Biochemist: The target is small ribosomal subunit protein uS8, from the PVC group of bacteria, and the binder is a 94-residue minibinder.
Target sequence: MSLSDPIADLLTRIRNAKSARHRFVVFRPSKVKLAVIKVLQENGFVGECLVNEEKREARLFLKYANGREPVLKGLKRMSSPSARQYVGYLEIPIVYGGMGVAIVSTSKGIRDGKAARRDRLGGELLCVVW
Starting binder sequence: GSKVDEIAKSALEKAKEKLKRKGKLTIMEILNIFSEGADEIMKLFDLDDPVEKARFDAAVNAFADFFIANLKKLGVLSEEAERRIRNLVEEFTQ

Predicted complex (target, then binder):
């Protein structure tokens, strides 16, 4: 019902589950959410993502290291429906010298910032994670 | 039977029911059934207690062995699905 920003909702659910040290976070899947998660998986921040179409639910497993310290340290929503943020490929932030990741919605799909910059694709800066 | 055994048998029955109804099982269906069963097993243990954590780890591994063996007997388990079940065991037991 209050899904004016589904990406922000996903990031909040991940942040809460991470703080509680849960094995996984439950969320309602969508094409955009799953594309963002794929970028997180490819960059090693999160584990398996299981989609249950009958229940319209998904489980995203979180990664922990060194005595249960979360691999995903933080997440920040950048562009929002009320205040869109667009960047050219040269304006894509380099998060913590490359240790973090920017996630950009480009004409060729959702990409991490390194891939978008390499391909000279700008777009909507969805979020940054580290 | 124990609660773990009941959960394992229920998971296998869910897989058999879907196989009967649909004629095949997708990898995602197999993983979801396993994940639901493992989550139910997890709720039986206090994971902050080291002895109970060790028992949980053993229970999830035993469930995985049981589930994999039976799905192989049914001819519906690919090598990828088996590998991903093992990944889920690691995710639950980390």
């Amino acid at each position: 019902m209050s899904l004016s920003d589904p990406i922000a909702d996903l990031l909040t659910r991940i942040r809460n589950a991470k703080s509680a040290r849960h094995r996984f976070v439950v969320f309602r899947p969508s094409k955009v959410k799953l594309a963002v998660i794929k970028v997180l998986q490819e960059n090693g921040f999160v584990g398996e993502c299981l989609v249950n179409e009958e229940k319209r639910e998904a489980r995203l497993f979180l990664k922990y290291a060194n005595g249960r310290e979360p691999v995903l340290k933080g997440l920040k929503r950048m562009s929002s429906p009320s205040a869109r943020q667009y960047v050219g490929y040269l304006e894509i932030p380099i998060v913590y010298g490359g240790m973090g990741v920017a996630i950009v919605s480009t004409s060729k799909g959702i990409r991490d910032g390194k891939a978008a910059r390499r391909d000279r694709l700008g777009g909507e800066l969805l979020c940054v994670v580290w | 039977g124990s609660k773990v055994d009941e959960i394992a048998k229920s998971a296998l029955e869910k897989a058999k029911e879907k196989l009967k109804r649909k004629g095949k099982l997708t990898i995602m269906e197999i993983l979801n059934i396993f994940s639901e069963g493992a989550d139910e097993i997890m709720k039986l243990f206090d994971l902050d207690d080291p002895v109970e954590k060790a028992r949980f780890d053993a229970a999830v591994n035993a469930f995985a062995d049981f589930f994999i063996a039976n799905l192989k007997k049914l001819g519906v388990l690919s090598e990828e699905a088996e590998r991903r079940i093992r990944n889920l065991v690691e995710e639950f037991t980390q």
Every structure and every binding outcome we discuss is computed from models, not measured. The starting design is the first incumbent. Does Asn32His, on helix 2 of the binder, affect how it binds the target?

Structural biologist: It seems to: binding is predicted to weaken, by a large margin. In the incumbent, the Asn32 side chain hydrogen-bonds to the backbone of the target's Val51 and rests against Asn52. With His32, the model no longer settles on a convincing binding arrangement. The bulkier ring probably fits poorly where the small amide sat. Asn32 stays.

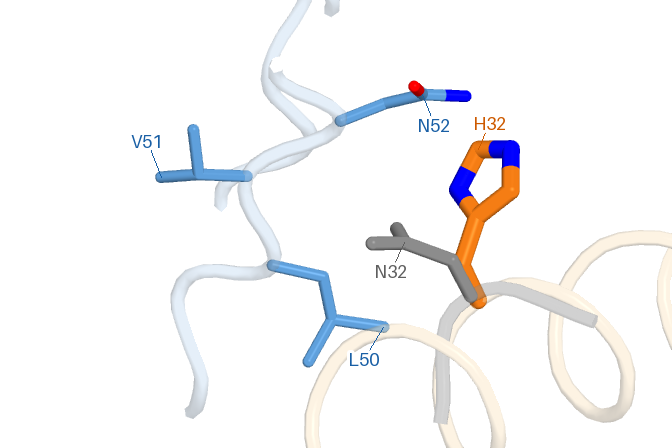
Asn32His beside the target's Leu50, Val51 and Asn52, with the old side chain in gray, the new one in orange and the target in blue. The close-ups each come from a single predicted structure, whose polar contacts are dashed; some don't hold up in repeat predictions, and the text doesn't count them.

Biochemist: Next, a paired change: Asp39Phe on helix 2 with Arg84Leu on helix 4. Would swapping the incumbent for this variant improve our hit?

Structural biologist: No, it's a large predicted setback. Asp39 forms a salt bridge with the target's Arg59 and also touches Phe24, while Arg84 forms one with Glu48. The variant has no reliable modelled pose. Two charged partners are replaced by hydrophobic side chains, which likely leaves Arg59 and Glu48 unanswered, but the pair can't tell us which loss matters more. The starting design remains the incumbent.

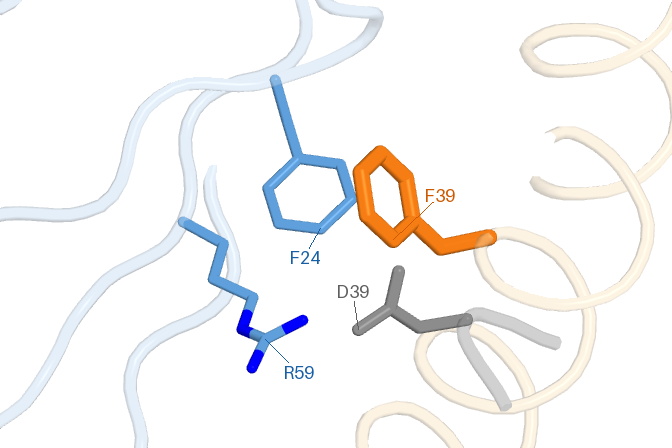
Asp39Phe, one of the two changes, with the target's Phe24 and Arg59.

Biochemist: Back to position 32, with Asn32Gln. Is the design a worse binder after this change than the incumbent is?

Structural biologist: Yes, it is predicted to bind worse. Gln32 keeps the amide but is one carbon longer, and it makes only marginal contact with Val51 and Asn52. Elsewhere, Lys18 loses its salt bridge with the target's Glu54, and Glu36 loses its own with Lys55. New contacts from Arg84 and Asn87 to Glu48 don't make up for this. The likely lesson is that length matters here as well as polarity. Asn32 is kept.

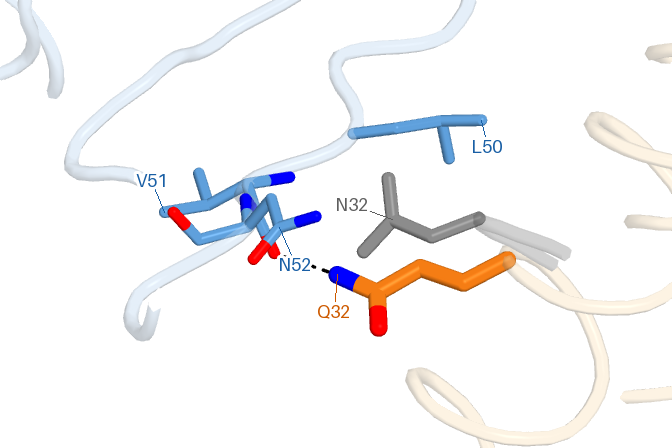
Asn32Gln with the target's Leu50, Val51 and Asn52.

Biochemist: Now helix 4, and Glu91Asn. Does it weaken the interaction between binder and target?

Structural biologist: No, the interaction is predicted to tighten. Glu91 hydrogen-bonds to the backbone of the target's Glu48 and packs on Gly47 and Phe61. Asn91 keeps the hydrogen bond and the Phe61 contact but gives up Gly47. Nearby, Asn87 and Arg84 now pack on Glu48, and Asn87 hydrogen-bonds to it. A plausible reason is that the change removes a negative charge close to the target's own Glu48. This design becomes the incumbent.

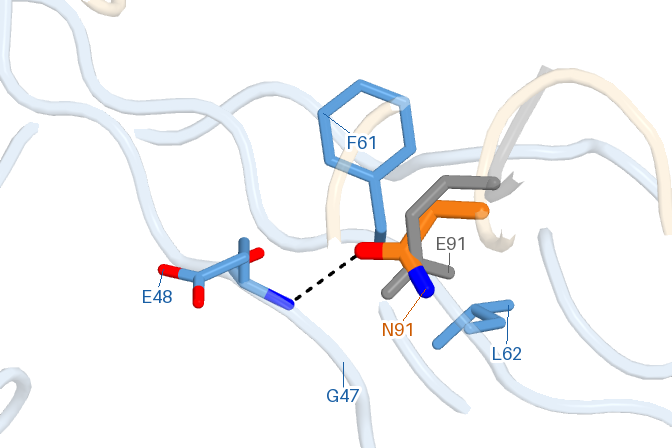
Glu91Asn with the target's Gly47, Glu48, Phe61 and Leu62.

Biochemist: Same position, now Asn91Thr. Would that be considered an affinity-maturing change?

Structural biologist: No, it is predicted to erode affinity severely. Thr91 still packs on Phe61, but its side chain no longer hydrogen-bonds to the backbone of Glu48. Its own backbone bonds to the target's Arg23 instead, and Lys18 regains its salt bridge with Glu54. Threonine is neutral too, so losing the charge isn't enough; the amide's hydrogen bond probably counts as well. Asn91 stays.

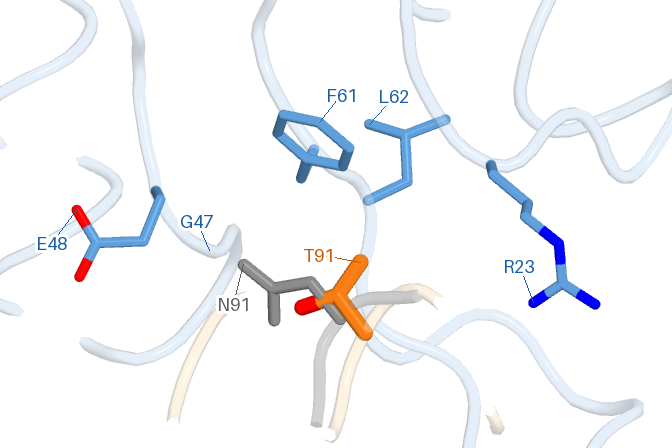
Asn91Thr with the target's Arg23, Gly47, Glu48, Phe61 and Leu62.

Biochemist: One helical turn earlier is Leu88. Does Leu88Tyr affect how the binder binds?

Structural biologist: It seems to: binding is predicted to weaken greatly. Leu88 packs on the target's Glu48, Leu50 and Phe61. With Tyr88, the model finds no dependable pose. The larger, more polar side chain is probably a poor fit for a spot that leucine fills. Leu88 remains.

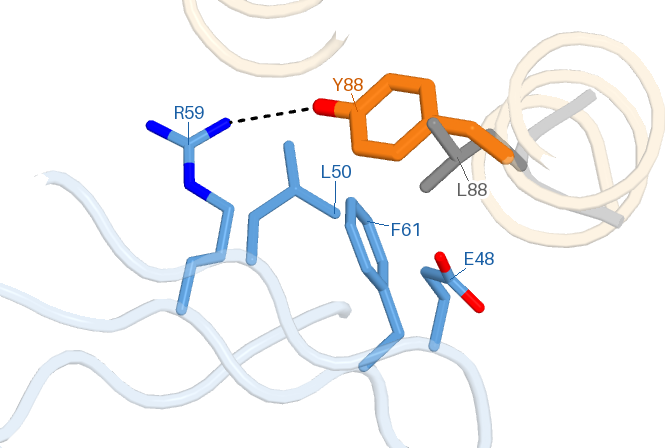
Leu88Tyr with the target's Glu48, Leu50, Arg59 and Phe61.

Biochemist: On helix 2, consider Glu36Asp. Would swapping the incumbent for this variant improve our hit?

Structural biologist: Yes, it's a predicted improvement. In the incumbent, Glu36 only grazes the target's Asn52. Asp36 forms a salt bridge with Arg59, taking over from Asp39, which loses its own. Lys18 pairs with Glu54 again and Asn32 regains its packing on Asn52, though Glu29 now sits near the like-charged Glu54. The shorter acid seems better placed for Arg59. This is the new incumbent, carrying Glu91Asn and Glu36Asp.

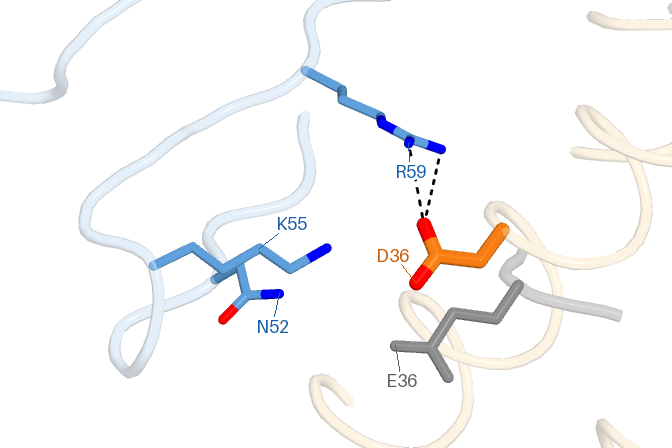
Glu36Asp with the target's Asn52, Lys55 and Arg59.

Biochemist: What about Asn91Glu, which puts the original residue back in this newer background? Is it a worse binder than the incumbent?

Structural biologist: Yes, it is predicted to bind worse. Glu91 makes the same listed contacts as Asn91, a hydrogen bond to the backbone of Glu48 and packing on Phe61. However, Arg84 and Asn87 no longer pack on Glu48, and Met28 loses Val51. That fits the idea that a negative charge is unwelcome beside Glu48. Asn91 holds its place.

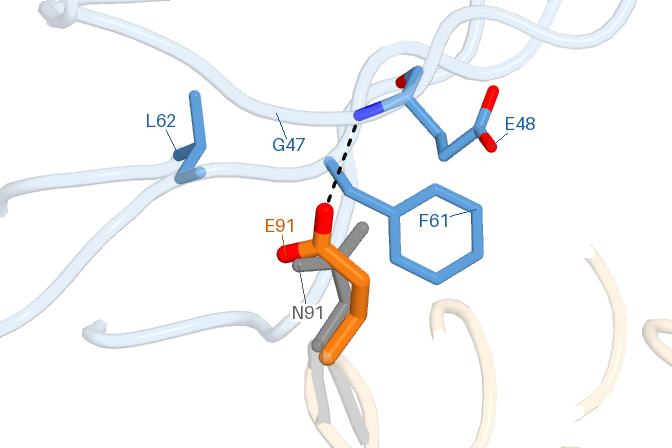
Asn91Glu with the target's Gly47, Glu48, Phe61 and Leu62.

Biochemist: Another pair, both on helix 4: Arg84Glu with Phe92Leu. Does it weaken the interaction?

Structural biologist: Yes, it is predicted to weaken it drastically. Arg84 packs on Glu48 and forms a salt bridge with it; Phe92 packs on the target's Phe24 and Phe61, while its backbone hydrogen-bonds to Arg23. No trustworthy pose survives. Glu84 would set like charge against Glu48, and Leu92 gives up an aromatic ring, so either could contribute. The incumbent is unchanged.

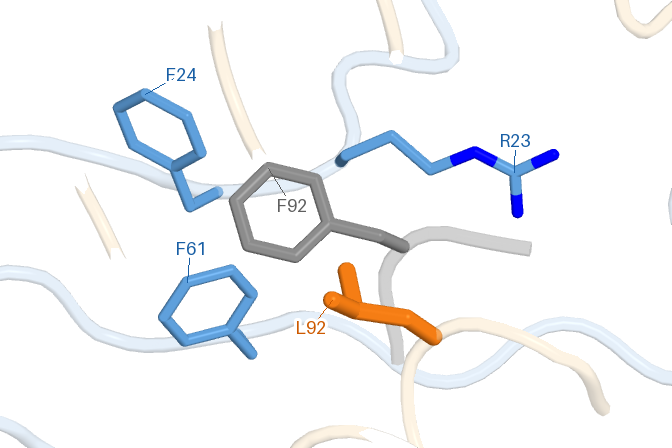
Phe92Leu, one of the two changes, with the target's Arg23, Phe24 and Phe61.

Biochemist: Phe92Leu again, this time with Leu31Tyr on helix 2. Would that be considered affinity-maturing?

Structural biologist: No, it is predicted to erode affinity heavily. Leu31 packs on the target's Leu50, and Phe92 has the contacts just described. Again the model gives no convincing pose. Tyrosine may be too bulky against Leu50, but Phe92Leu is present in both failed pairs, so the blame can't be divided. Both original residues stay.

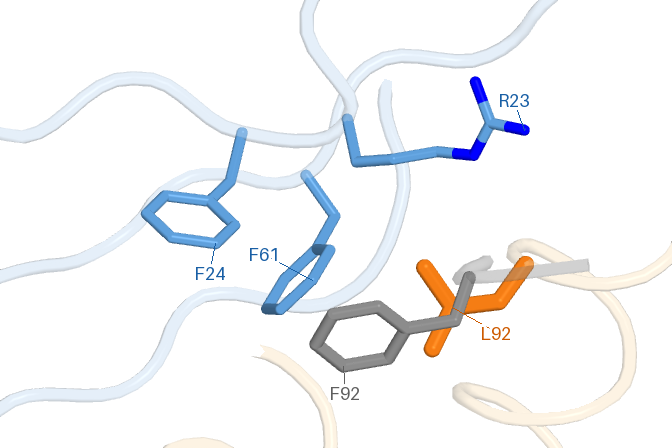
Phe92Leu, one of the two changes, laid onto the earlier design's pose with the target's Arg23, Phe24 and Phe61.

Biochemist: Then Asp36Ser with Asp39Gly, both on helix 2. Does this pair affect binding?

Structural biologist: It seems to: binding is predicted to weaken by a wide margin. Asp36 loses its salt bridge with Arg59, Asp39 loses its packing on Phe24, and neither replacement holds a lasting contact. Ser35's hydrogen bond to Arg59 goes too, as does Asn32's packing on Asn52. Removing both acids probably leaves Arg59 without a charged partner, though the two changes aren't separated. The incumbent keeps both aspartates.

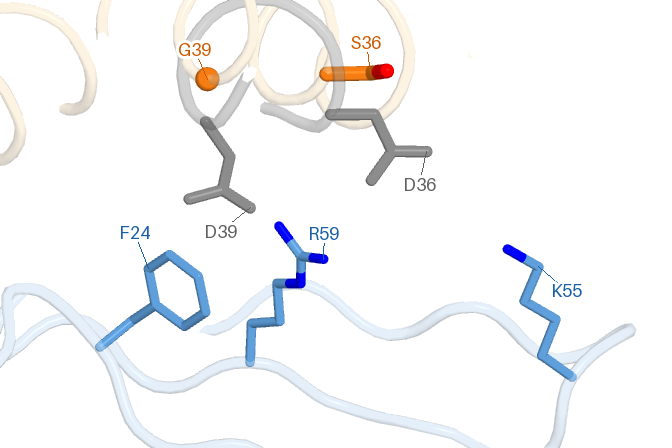
Asp36Ser and Asp39Gly with the target's Phe24, Lys55 and Arg59.

Biochemist: Phe92Ser comes alone. Would swapping the incumbent for it improve our hit?

Structural biologist: No, it's a large predicted setback. Ser92 keeps the backbone hydrogen bond to Arg23 but loses the packing on Phe24 and Phe61. Asp39 also comes away from Phe24, and a new hydrogen bond from Asn32 to Arg59 doesn't compensate. The aromatic side chain itself is probably what counts here. Phe92 stays.

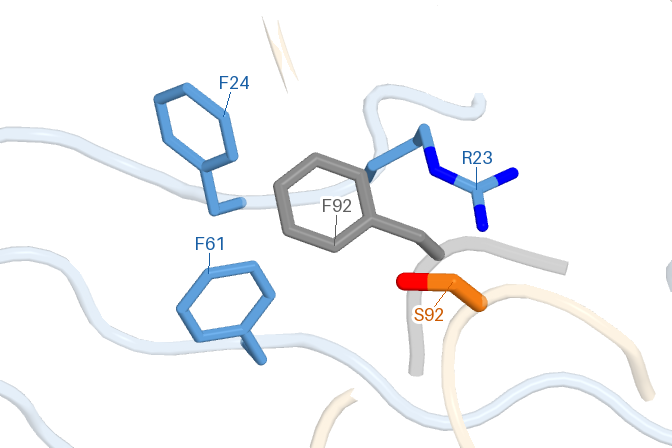
Phe92Ser with the target's Arg23, Phe24 and Phe61.

Biochemist: Next, Arg84Asp on helix 4 with Gln94Asn at the chain's end. Is this a worse binder than the incumbent?

Structural biologist: Yes, it is predicted to bind far worse. Asp84 loses both the packing and the salt bridge with Glu48. Gln94 had hydrogen-bonded to the backbones of Leu62 and Tyr64 and packed on Lys63 and Tyr64; Asn94 scarcely reaches any of them. Matching charges at Glu48 and a shorter amide at the tail are both likely costs, in unknown proportion. Neither change is adopted.

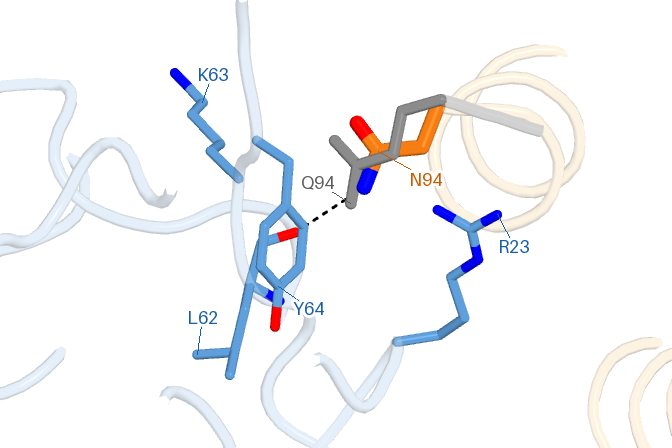
Gln94Asn, one of the two changes, with the target's Arg23, Leu62, Lys63 and Tyr64.

Biochemist: Asn87His, also on helix 4: does it weaken the interaction?

Structural biologist: Yes, it is predicted to weaken it. Yet His87 keeps both the hydrogen bond and the packing that Asn87 had with Glu48. The one listed loss is Arg84's packing on Glu48, perhaps because the larger ring crowds it. The contacts explain this only partly. Asn87 stays.

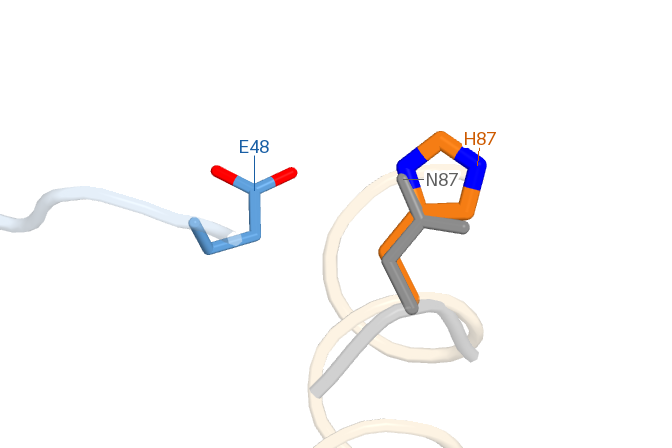
Asn87His with the target's Glu48.

Biochemist: And Asn87Lys, would that be an affinity-maturing change?

Structural biologist: No, it is predicted to erode affinity. Lys87 packs on Glu48 but loses the hydrogen bond, and Arg84's packing there disappears again. Opposite charge alone evidently doesn't guarantee a gain in the model; a compact amide may simply share the space with Arg84 better. The incumbent stands.

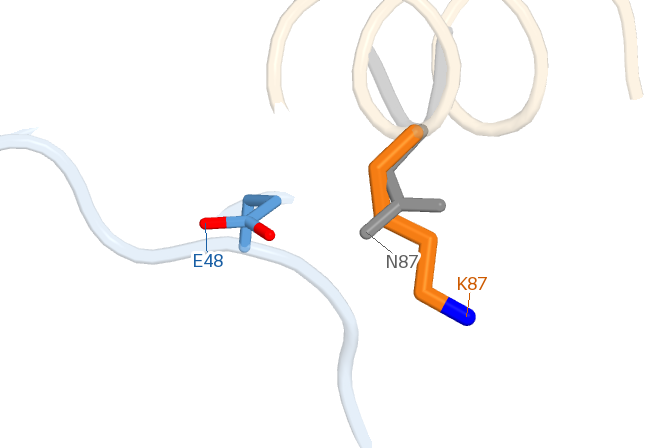
Asn87Lys with the target's Glu48.

Biochemist: Now a pair: Gly1Asn at the start of the chain and Arg55Glu on helix 3. Do they affect binding?

Structural biologist: They seem to: binding is predicted to improve. Neither position has a steady target contact before or after, so the contacts don't explain the gain, and the two changes can't be told apart. Both are carried forward in the new incumbent.

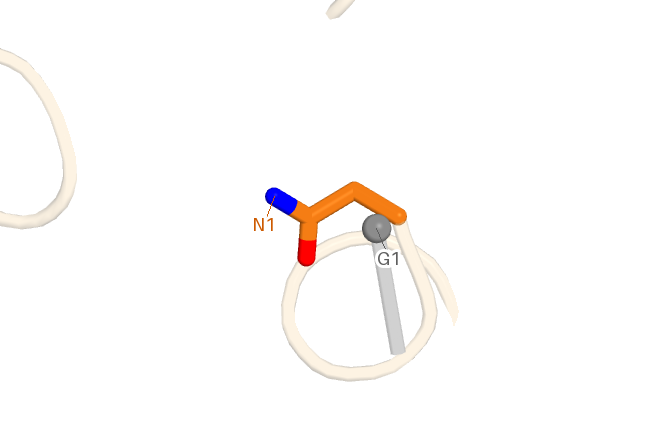
Gly1Asn, one of the two changes, with no target residue close enough to be drawn.

Biochemist: Position 36 again, with Asp36Leu. Would swapping the incumbent for it improve our hit?

Structural biologist: No, it's a predicted setback. Leu36 cannot form the salt bridge with Arg59 and finds no steady contact of its own. Lys18 loses Glu54, and both Asp39 and Phe92 lose their packing on Phe24. A hydrophobic side chain likely can't replace the acid facing Arg59. Asp36 stays.

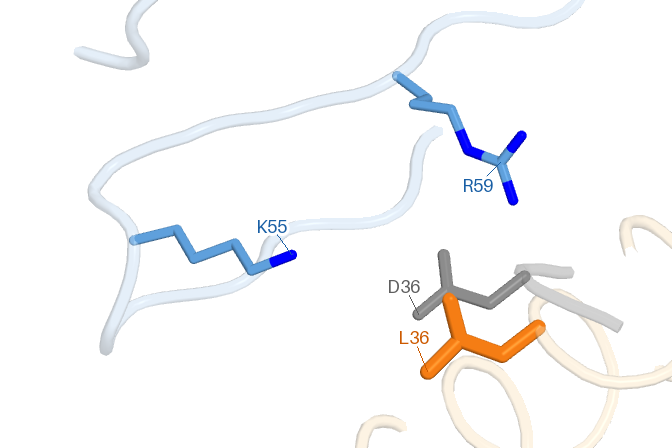
Asp36Leu with the target's Lys55 and Arg59.

Biochemist: Its neighbour next: Ser35His. Is that a worse binder than the incumbent?

Structural biologist: Yes, it is predicted to bind far worse, even though His35 keeps the hydrogen bond to Arg59 and adds packing on Phe24, Leu50, Arg59 and Phe61. Meanwhile Phe92 loses Phe24, and Gln94 loses its packing on Lys63 and Tyr64. The bulky ring may displace better contacts. Ser35 is retained.

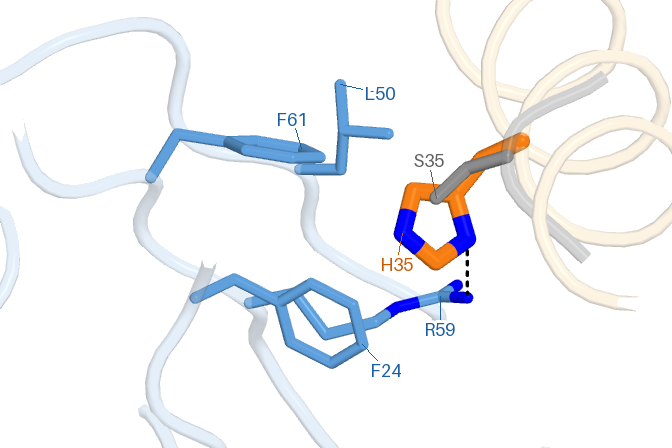
Ser35His with the target's Phe24, Leu50, Arg59 and Phe61.

Biochemist: Which design is best overall, then?

Structural biologist: The incumbent carrying Glu91Asn, Glu36Asp, Gly1Asn and Arg55Glu. It is predicted to bind far better than the starting design.
Final binder sequence: NSKVDEIAKSALEKAKEKLKRKGKLTIMEILNIFSDGADEIMKLFDLDDPVEKAEFDAAVNAFADFFIANLKKLGVLSEEAERRIRNLVENFTQ

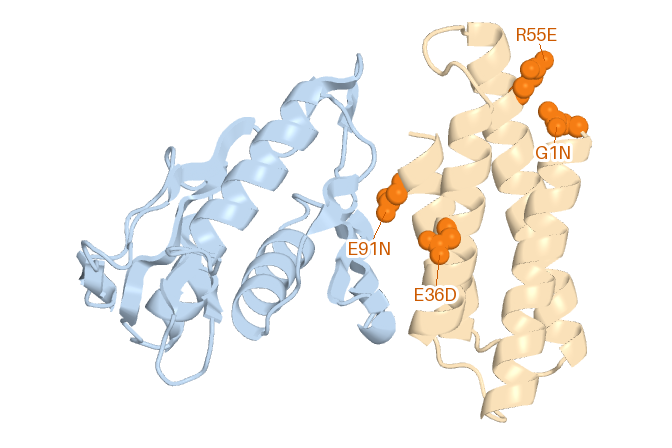
The whole final complex, with the target in pale blue, the binder in pale orange and the side chains that differ from the start as orange spheres.

Biochemist: So what does this target want from a binder?

Structural biologist: The predictions favor matching each patch with a particular kind of side chain. The target's hydrophobic patch, Phe24, Leu50 and Phe61, favors an aromatic at 92 and leucine at 88. Leu31 also packs there, though its replacement was only modelled alongside Phe92Leu. Arg59 favors a short acid at 36, where aspartate does better than glutamate or leucine. Asp39 probably helps, but it was only ever changed in pairs.

Around Glu48, the predictions favor asparagine at both 87 and 91, and probably arginine at 84, whose replacements also came only in pairs. Asn32 suits the Val51 backbone better than histidine or glutamine, and Ser35 should stay small. Gln94 appears useful at the edge, with the same doubt about pairing.

What to avoid is negative charge beside Glu48, bulk at 32, 35 or 88, and loss of the ring at 92. Extra contacts or opposite charge don't guarantee a better prediction, as Ser35His and Asn87Lys show. Nor must a helpful change touch the target: Gly1Asn with Arg55Glu is favored for reasons the contacts leave open.